The target is phosphoribosyl-ATP pyrophosphatase from Pseudomonas savastanoi pv. phaseolicola.

Target sequence: MTDTLSRLAEVLESRKDAAADSSYVASLYHKGLNKILEKLGEESIETIIAAKDAAVSGDCSDVIYETADLWFHSMVMLAALGQHPQAVLDELDRRFGLSGHAEKAARTAE

Starting nanobody, numbered sequentially along the chain: QVQLVESGGGLAKPGGSLRLSCVATGTIKRISTMGWYRQAPGKDRELVAEITKLVTTKYADSVKGRFTISRDDAKNAVYLQMSDLKSEDTAVYYCNIEARLPNRSPLGFADYWGQGTRVTVSS

Backbone model:
């Protein structure tokens, strides 16, 4: 996991016990899982819109911005469910091993 | 900077109707959930209705079936159609939006509030 994702995960965990009005994340935990899921759905739509706009304009700055928001709210969802982003990375590593991509990539590097 | 301009309040008789409007102006990146709250004298502010970007709605039990919230994203506006008004609906009504402004340094959204519009329902 990158240093940035690890630091964000620590911040999200620390906000679980914070007062609801002390940060945006604390307010989301207070409002509950359904509010977090609403935001996640919204960011998914915004990411789609940004990607379609970038396909026309050639400017990807908004798609990166909205993808970061999507990842952020996904991490808040995981934290609210008692999970850590490393669990997602572990699942992706498991799938990569099943596909044989790591072996193929190593042969290409030779 | 964001300004919320509410309109449509006033005096109504029981059983009457009013339509509240709220338009957000200023430099806004995106608006998420929009809503109406109200505060009667001596009481805490309470949610009346809210509408998400995905157009899902939530109503206070006391207004369900009588009030309808809607939004117009092209105008950055939210509306509250109030029907079958009752004396207990008398309050100052506040528009609320969750919005993100340009400058992407803050994580998440912030709440912005209107100044309020008075609704009086008297027999």
């Amino acid at each position: 996991m990158t240093d940035t994702l690890s630091r964000l995960a620590e911040v999200l965990e620390s906000r679980k016990d914070a007062a609801a009005d002390s940060s945006y994340v604390a307010s989301l935990y207070h409002k509950g899982l359904n509010k977090i899921l609403e935001k996640l759905g919204e960011e998914s739509i915004e990411t789609i819109i940004a990607a379609k706009d970038a396909a026309v304009s050639g400017d990807c700055s908004d798609v990166i911005y909205e993808t970061a928001d999507l990842w952020f709210h996904s991490m808040v969802m995981l934290a609210a469910l008692g999970q850590h982003p490393q669990a997602v990375l572990d699942e992706l590593d498991r799938r990569f091993g099943l596909s044989g991509h790591a072996e193929k990539a190593a042969r290409t590097a030779e | 900077q964001v300004q919320l301009v509410e309109s449509g309040g006033g005096l109504a008789k029981p059983g009457g109707s009013l339509r509240l409007s709220c338009v957000a102006t200023g430099t806004i990146k995106r608006i998420s959930t929009m809503g109406w709250y109200r505060q009667a004298p001596g009481k805490d502010r309470e949610l009346v209705a809210e509408i998400t970007k995905l157009v899902t709605t939530k109503y206070a039990d006391s207004v369900k079936g009588r009030f309808t919230i809607s939004r117009d994203d092209a105008k950055n506006a939210v509306y509250l159609q109030m029907s079958d008004l009752k004396s207990e609906d008398t309050a100052v009504y506040y528009c609320n939006i969750e919005a993100r402004l340009p400058n992407r340094s803050p994580l998440g959204f912030a709440d912005y509030w209107g100044q309020g519009t008075r609704v009086t329902v008297s027999s």

All structures and binding effects here are model predictions, and experiments might show something different.

## Design 1: I31R and S32G

The starting binder is the first reference. It has no reliable placement on the target, so its CDR1 residues I31 and S32 have no assignable partners. In this model, I31R with S32G appears to leave the binder worse at binding. The variant also lacks a dependable pose, so no contacts explain the decline.

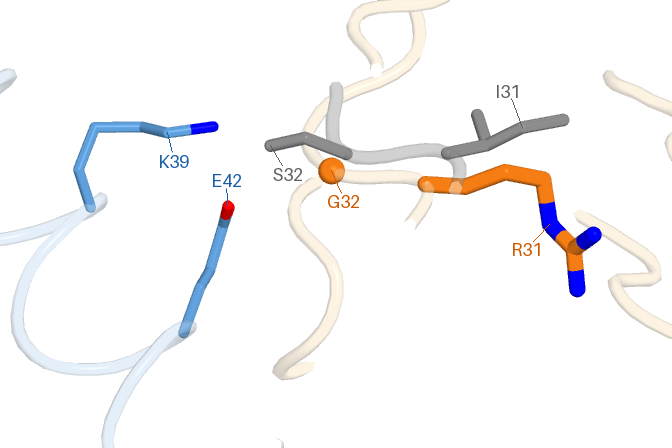
I31R and S32G are shown with target K39 and E42; in close-ups, old side chains are gray, new ones orange and target residues blue. Here and below, any dashes link polar atoms that lie close in one sampled model; the discussion ignores those that don't recur across predictions.

## Design 2: R30K and E98Q

R30K in CDR1 and E98Q in CDR3 replace residues of the same unplaced binder. The pair is predicted to improve binding, and this design becomes the reference.

A defined pose now emerges. Binder K30 forms salt bridges with target E43, E46, E66 and D69 and lies against Y65, while binder Q98 hydrogen-bonds to target K39. Lysine's compact charged tip may fit this acidic cluster better than arginine's broad one, though neither substitution is tested alone.

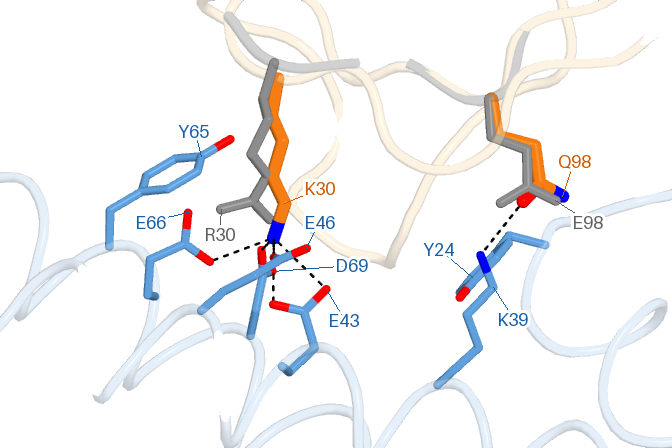
R30K and E98Q are shown with target Y24, K39, E43, E46, Y65, E66 and D69, the old binder overlaid on the new pose.

## Design 3: R100Q

R100Q alters a CDR3 arginine that hydrogen-bonds to and rests on target Y65 and forms a salt bridge with D69. With this substitution, predicted binding comes out weaker than for the reference.

The glutamine keeps both interactions with Y65 but offers D69 only a neutral hydrogen bond. The missing positive charge is the likely cost on this acidic surface.

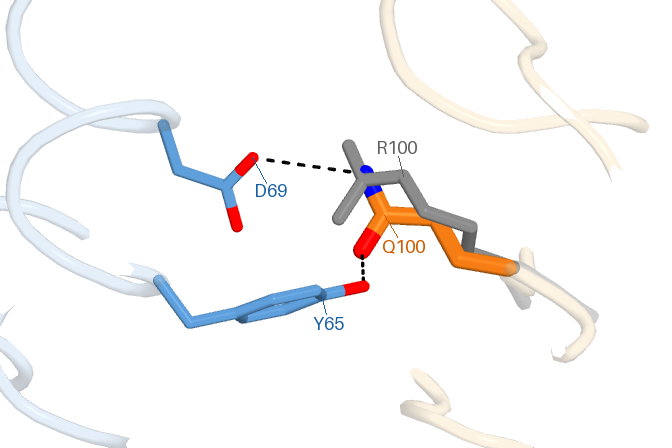
R100Q is shown with target Y65 and D69.

## Design 4: K29R, S32M and F109L

In the reference, binder K29 lies against target Y65, S32 hydrogen-bonds to target K39, and F109 in CDR3 rests on target Y24. In this model, K29R, S32M and F109L appear to leave the binder far worse at binding.

No reliable pose remains. Methionine lacks serine's hydroxyl and leucine lacks an aromatic face, so either could contribute, but their effects cannot be separated.

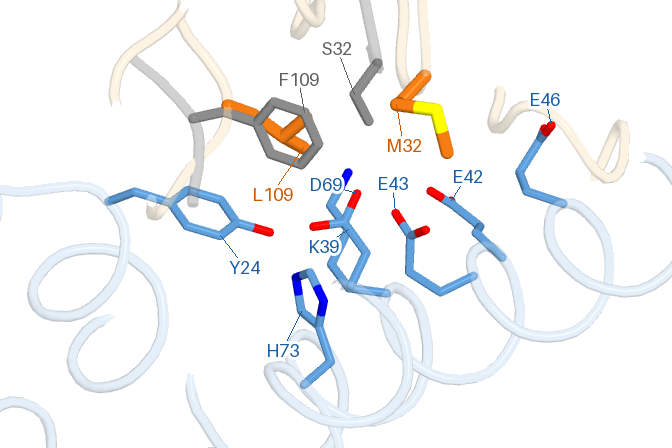
S32M and F109L are shown with nearby target residues, including Y24 and K39.

## Design 5: K29R, E50G and L107W

K29R, at the contact with target Y65, now accompanies E50G and L107W. Binder E50 in CDR2 forms a salt bridge with target K35, and L107 in CDR3 nestles against target L8, V11 and F72. The combination is expected to impair binding severely.

The binder can no longer be placed with confidence. Glycine removes a charge partner, and tryptophan may be too large for the hydrophobic patch.

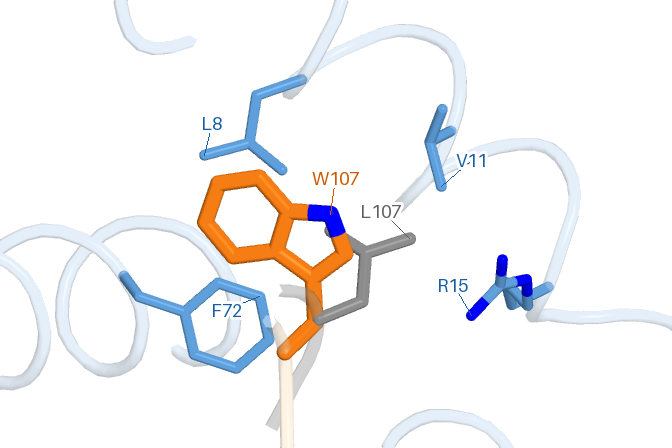
L107W is shown with target L8, V11, R15 and F72.

## Design 6: R100K and G108D

R100K changes the partner of target Y65 and D69, while G108D replaces a CDR3 glycine that grazes target Y24 and F72. Predicted binding comes out far weaker than for the reference.

The pose is uncertain. Lysine preserves the charge but may not reproduce arginine's contacts, and aspartate could be costly to accommodate beside aromatic rings.

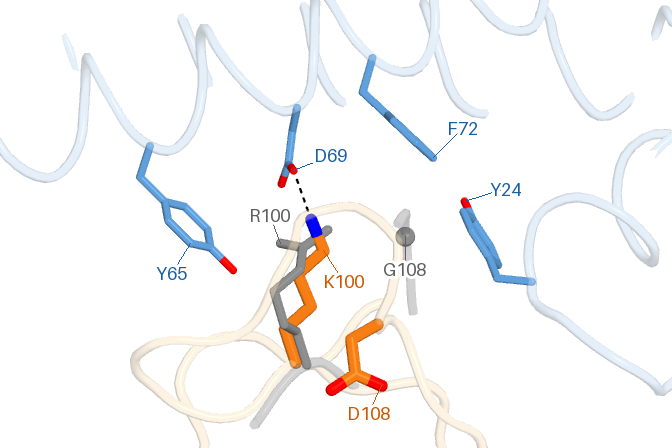
R100K and G108D are shown with target Y24, Y65, D69 and F72.

## Design 7: K29F, Q98V and G108M

Binder K29 rests on target Y65, Q98 hydrogen-bonds to target K39, and G108 lightly brushes target Y24 and F72. In this model, K29F, Q98V and G108M appear to leave the binder much worse at binding.

With no trustworthy pose, the cause stays open. Valine cannot make glutamine's side-chain hydrogen bond, and methionine may need room that glycine does not.

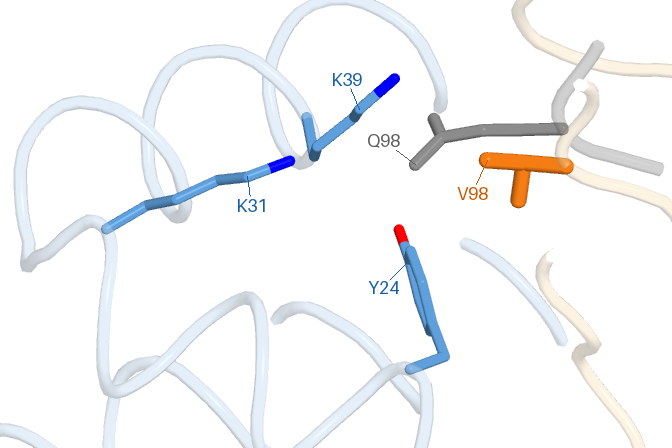
Q98V is shown with target Y24, K31 and K39.

## Design 8: G108S and F109W

G108S and F109W enlarge neighboring CDR3 residues: the glycine skims target Y24 and F72, and the phenylalanine lies against Y24. Together they are predicted to impair binding greatly.

Again no pose is dependable. Every replacement of G108 accompanies a large predicted loss, suggesting tight space or a need for glycine's backbone flexibility, but each comes with other substitutions.

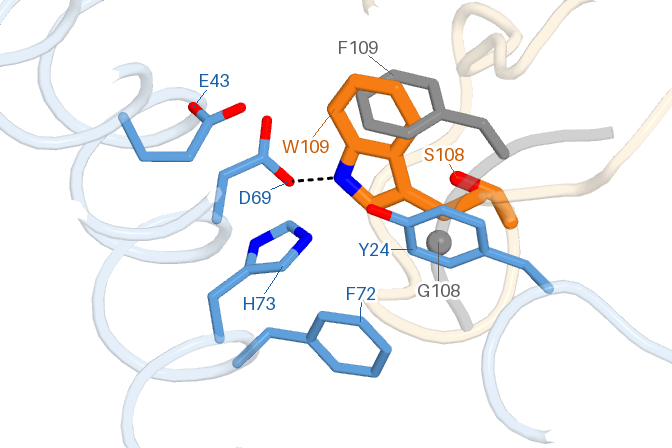
G108S and F109W are shown with nearby target residues, including Y24, F72 and H73.

## Design 9: T33D

T33D replaces a CDR1 threonine that hydrogen-bonds to target K39. Predicted binding comes out stronger than for the reference, and this design takes its place.

The aspartate forms salt bridges with target K35 and K39. These apparently outweigh its closeness to the like-charged target E38 and E42, along with the packing that binder T52 loses on E42 and binder K53 on target E46.

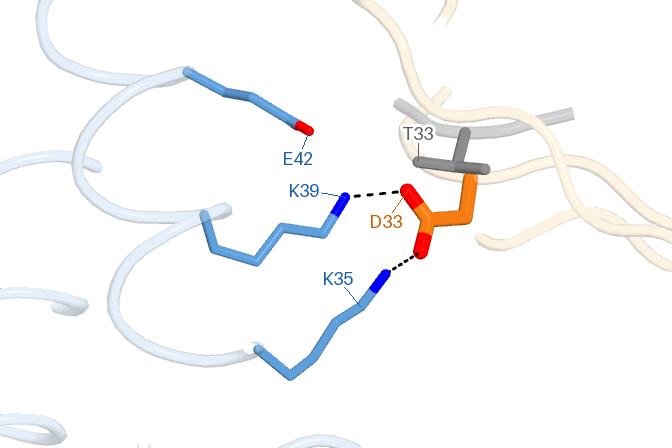
T33D is shown with target K35, K39 and E42.

## Design 10: K29N, K30N and F109A

Binder K29 and K30 both touch target Y65, K30 also engages the acidic cluster, and F109 rests on target Y24. In this model, K29N, K30N and F109A appear to leave the binder far worse at binding.

The placement becomes unreliable. Losing the salt bridges of K30 is a plausible cause, although alanine also gives up the aromatic contact.

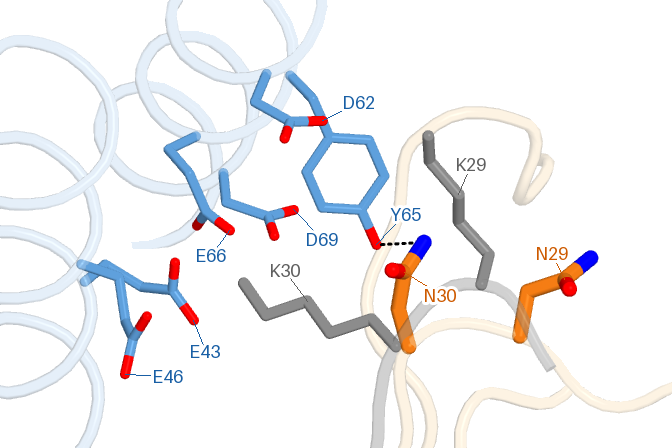
K29N and K30N are shown with target E43, E46, D62, Y65, E66 and D69.

## Design 11: T52Y and T56S

In CDR2, T52 hydrogen-bonds to target E42 and T56 only grazes target E38. The substitutions T52Y and T56S are expected to impair binding.

The tyrosine lies against target K35 and E38 without bonding to E42, while the serine remains a marginal contact. The added packing seems a poor exchange for the hydroxyl's hold on E42.

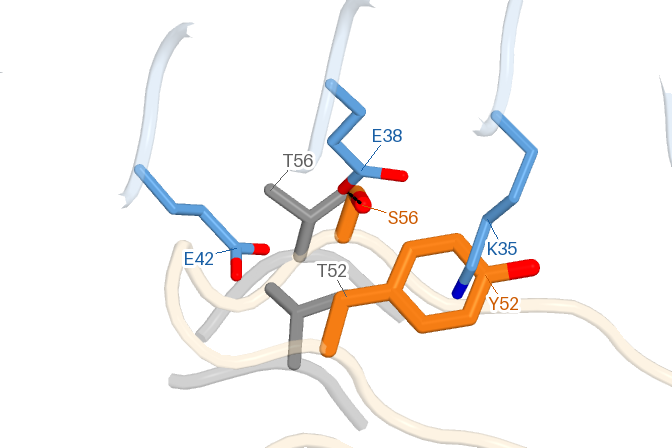
T52Y and T56S are shown with target K35, E38 and E42.

## Design 12: K29R

K29R by itself replaces the lysine resting on target Y65. Predicted binding comes out about equal to that of the reference, which is retained.

The arginine keeps that contact and adds a salt bridge with target D62, perhaps too exposed to water to contribute much. This suggests that other substitutions drive the losses in designs 4 and 5.

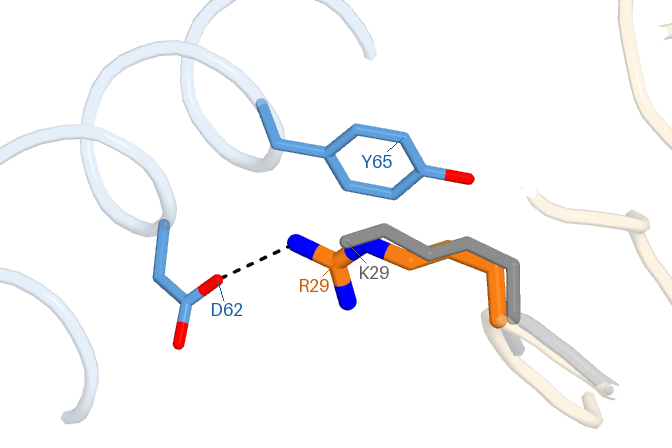
K29R is shown with target D62 and Y65.

## Design 13: K53D and L107I

Binder K53 in CDR2 sits at the fringe of target E42 and E46, and L107 contacts target L8, V11 and F72. In this model, K53D with L107I appears to leave the binder worse at binding.

The isoleucine keeps the same partners, and binder T52 regains packing on E42. The aspartate, however, lies near target E42, E43 and E46, making repulsion the likelier explanation.

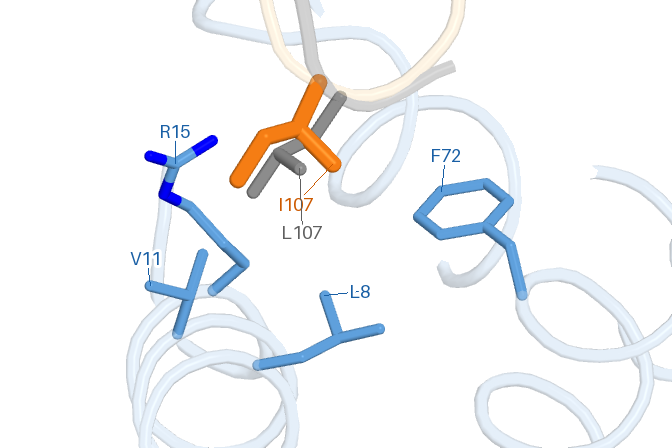
L107I is shown with target L8, V11, R15 and F72.

## Design 14: S32N and L107R

S32N changes a hydrogen-bond partner of target K39, and L107R changes the leucine set against target L8, V11 and F72. The pair is predicted to impair binding severely.

The asparagine hydrogen-bonds to target Y24 and K39 and lies against the latter, while binder K53 settles onto target E46. The arginine merely brushes V11, so the loss of hydrophobic packing probably dominates.

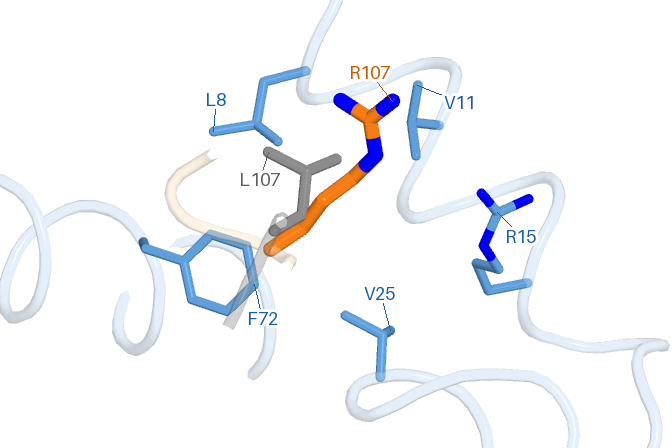
L107R is shown with target L8, V11, R15, V25 and F72.

## Design 15: K29R, S32T and T56R

Binder K29 rests on target Y65, S32 hydrogen-bonds to target K39, and T56 makes slight contact with target E38. With K29R, S32T and T56R, predicted binding comes out stronger than for the reference, and all are carried forward.

R29 stays on Y65 and reaches target D62, T32 preserves the bond to K39, and R56 forms a salt bridge with E38. Binder K53 also packs against target E46. Since K29R alone makes little difference, the bridge to E38 is an attractive explanation, though S32T or the combination may matter.

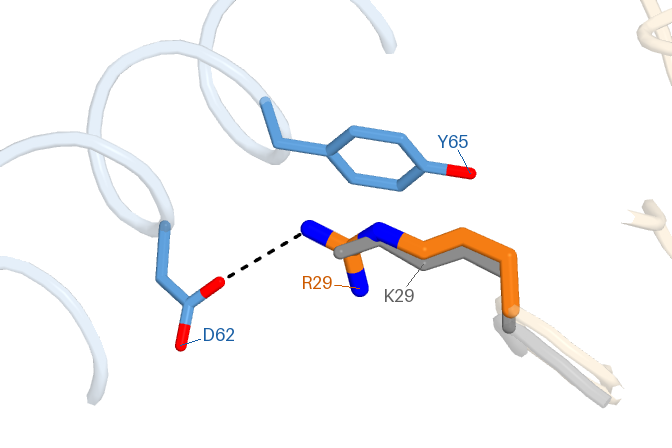
K29R is shown with target D62 and Y65.

## Design 16: T52G, R100Q and L107I

Binder T52 hydrogen-bonds to target E42, R100 engages target Y65 and D69, and L107 contacts target L8, V11 and F72. In this model, T52G, R100Q and L107I appear to leave the binder worse at binding.

The glycine only skims target K39 and E42, the glutamine retains just a hydrogen bond to D69, and the isoleucine loses L8. Binder K30 also leaves Y65, and D33 approaches the like-charged target E38. A new salt bridge from binder E50 to target K31 and a backbone hydrogen bond between binder K53 and E42 apparently do not compensate. R100Q is already unfavorable alone and likely contributes.

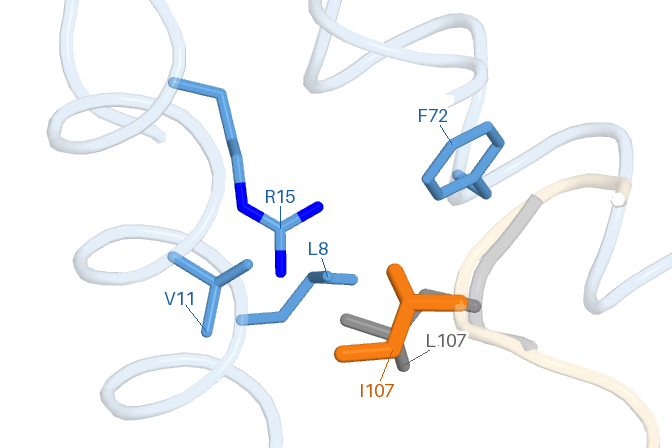
L107I is shown with target L8, V11, R15 and F72.

## What the target wants from a binder

Design 15 is the best overall, carrying K29R, R30K, S32T, T33D, T56R and E98Q. It is predicted to bind far better than the starting nanobody, with moderate confidence in the modelled interface.

Final sequence: QVQLVESGGGLAKPGGSLRLSCVATGTIRKITDMGWYRQAPGKDRELVAEITKLVRTKYADSVKGRFTISRDDAKNAVYLQMSDLKSEDTAVYYCNIQARLPNRSPLGFADYWGQGTRVTVSS

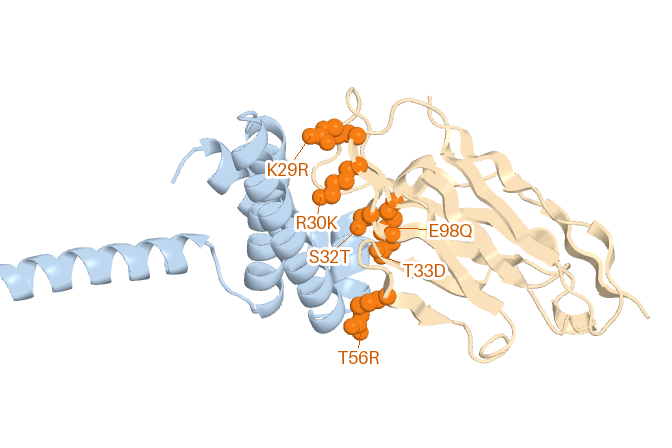
The final complex shows the target in pale blue, the binder in pale orange and side chains that differ from the start as orange spheres.

The predictions favor charges matched locally to the target's helices. On the binder, positive side chains suit the acidic areas: lysine at 30 for target E43, E46, E66 and D69, arginine at 100 for D69 and Y65, and probably arginine at 56 for E38. Position 29 accepts lysine or arginine against target Y65. Negative side chains, D33 and E50, suit the nearby basic spot, both pairing with target K35 and D33 also with K39.

Small hydroxyl side chains at binder positions 32 and 52 serve target K39 and E42, with binder L54 also resting on E42. CDR3 supplies the hydrophobic contact through L107 on target L8, V11 and F72, and F109 on target Y24, where binder Q98 also lies in the final model.

The predictions argue against removing the charge at binder position 100. Less directly, since the substitutions come in groups, they disfavor a neutral residue at 30, an acid at 53, a charged or bulky residue at 107, and replacing T52, G108 or F109.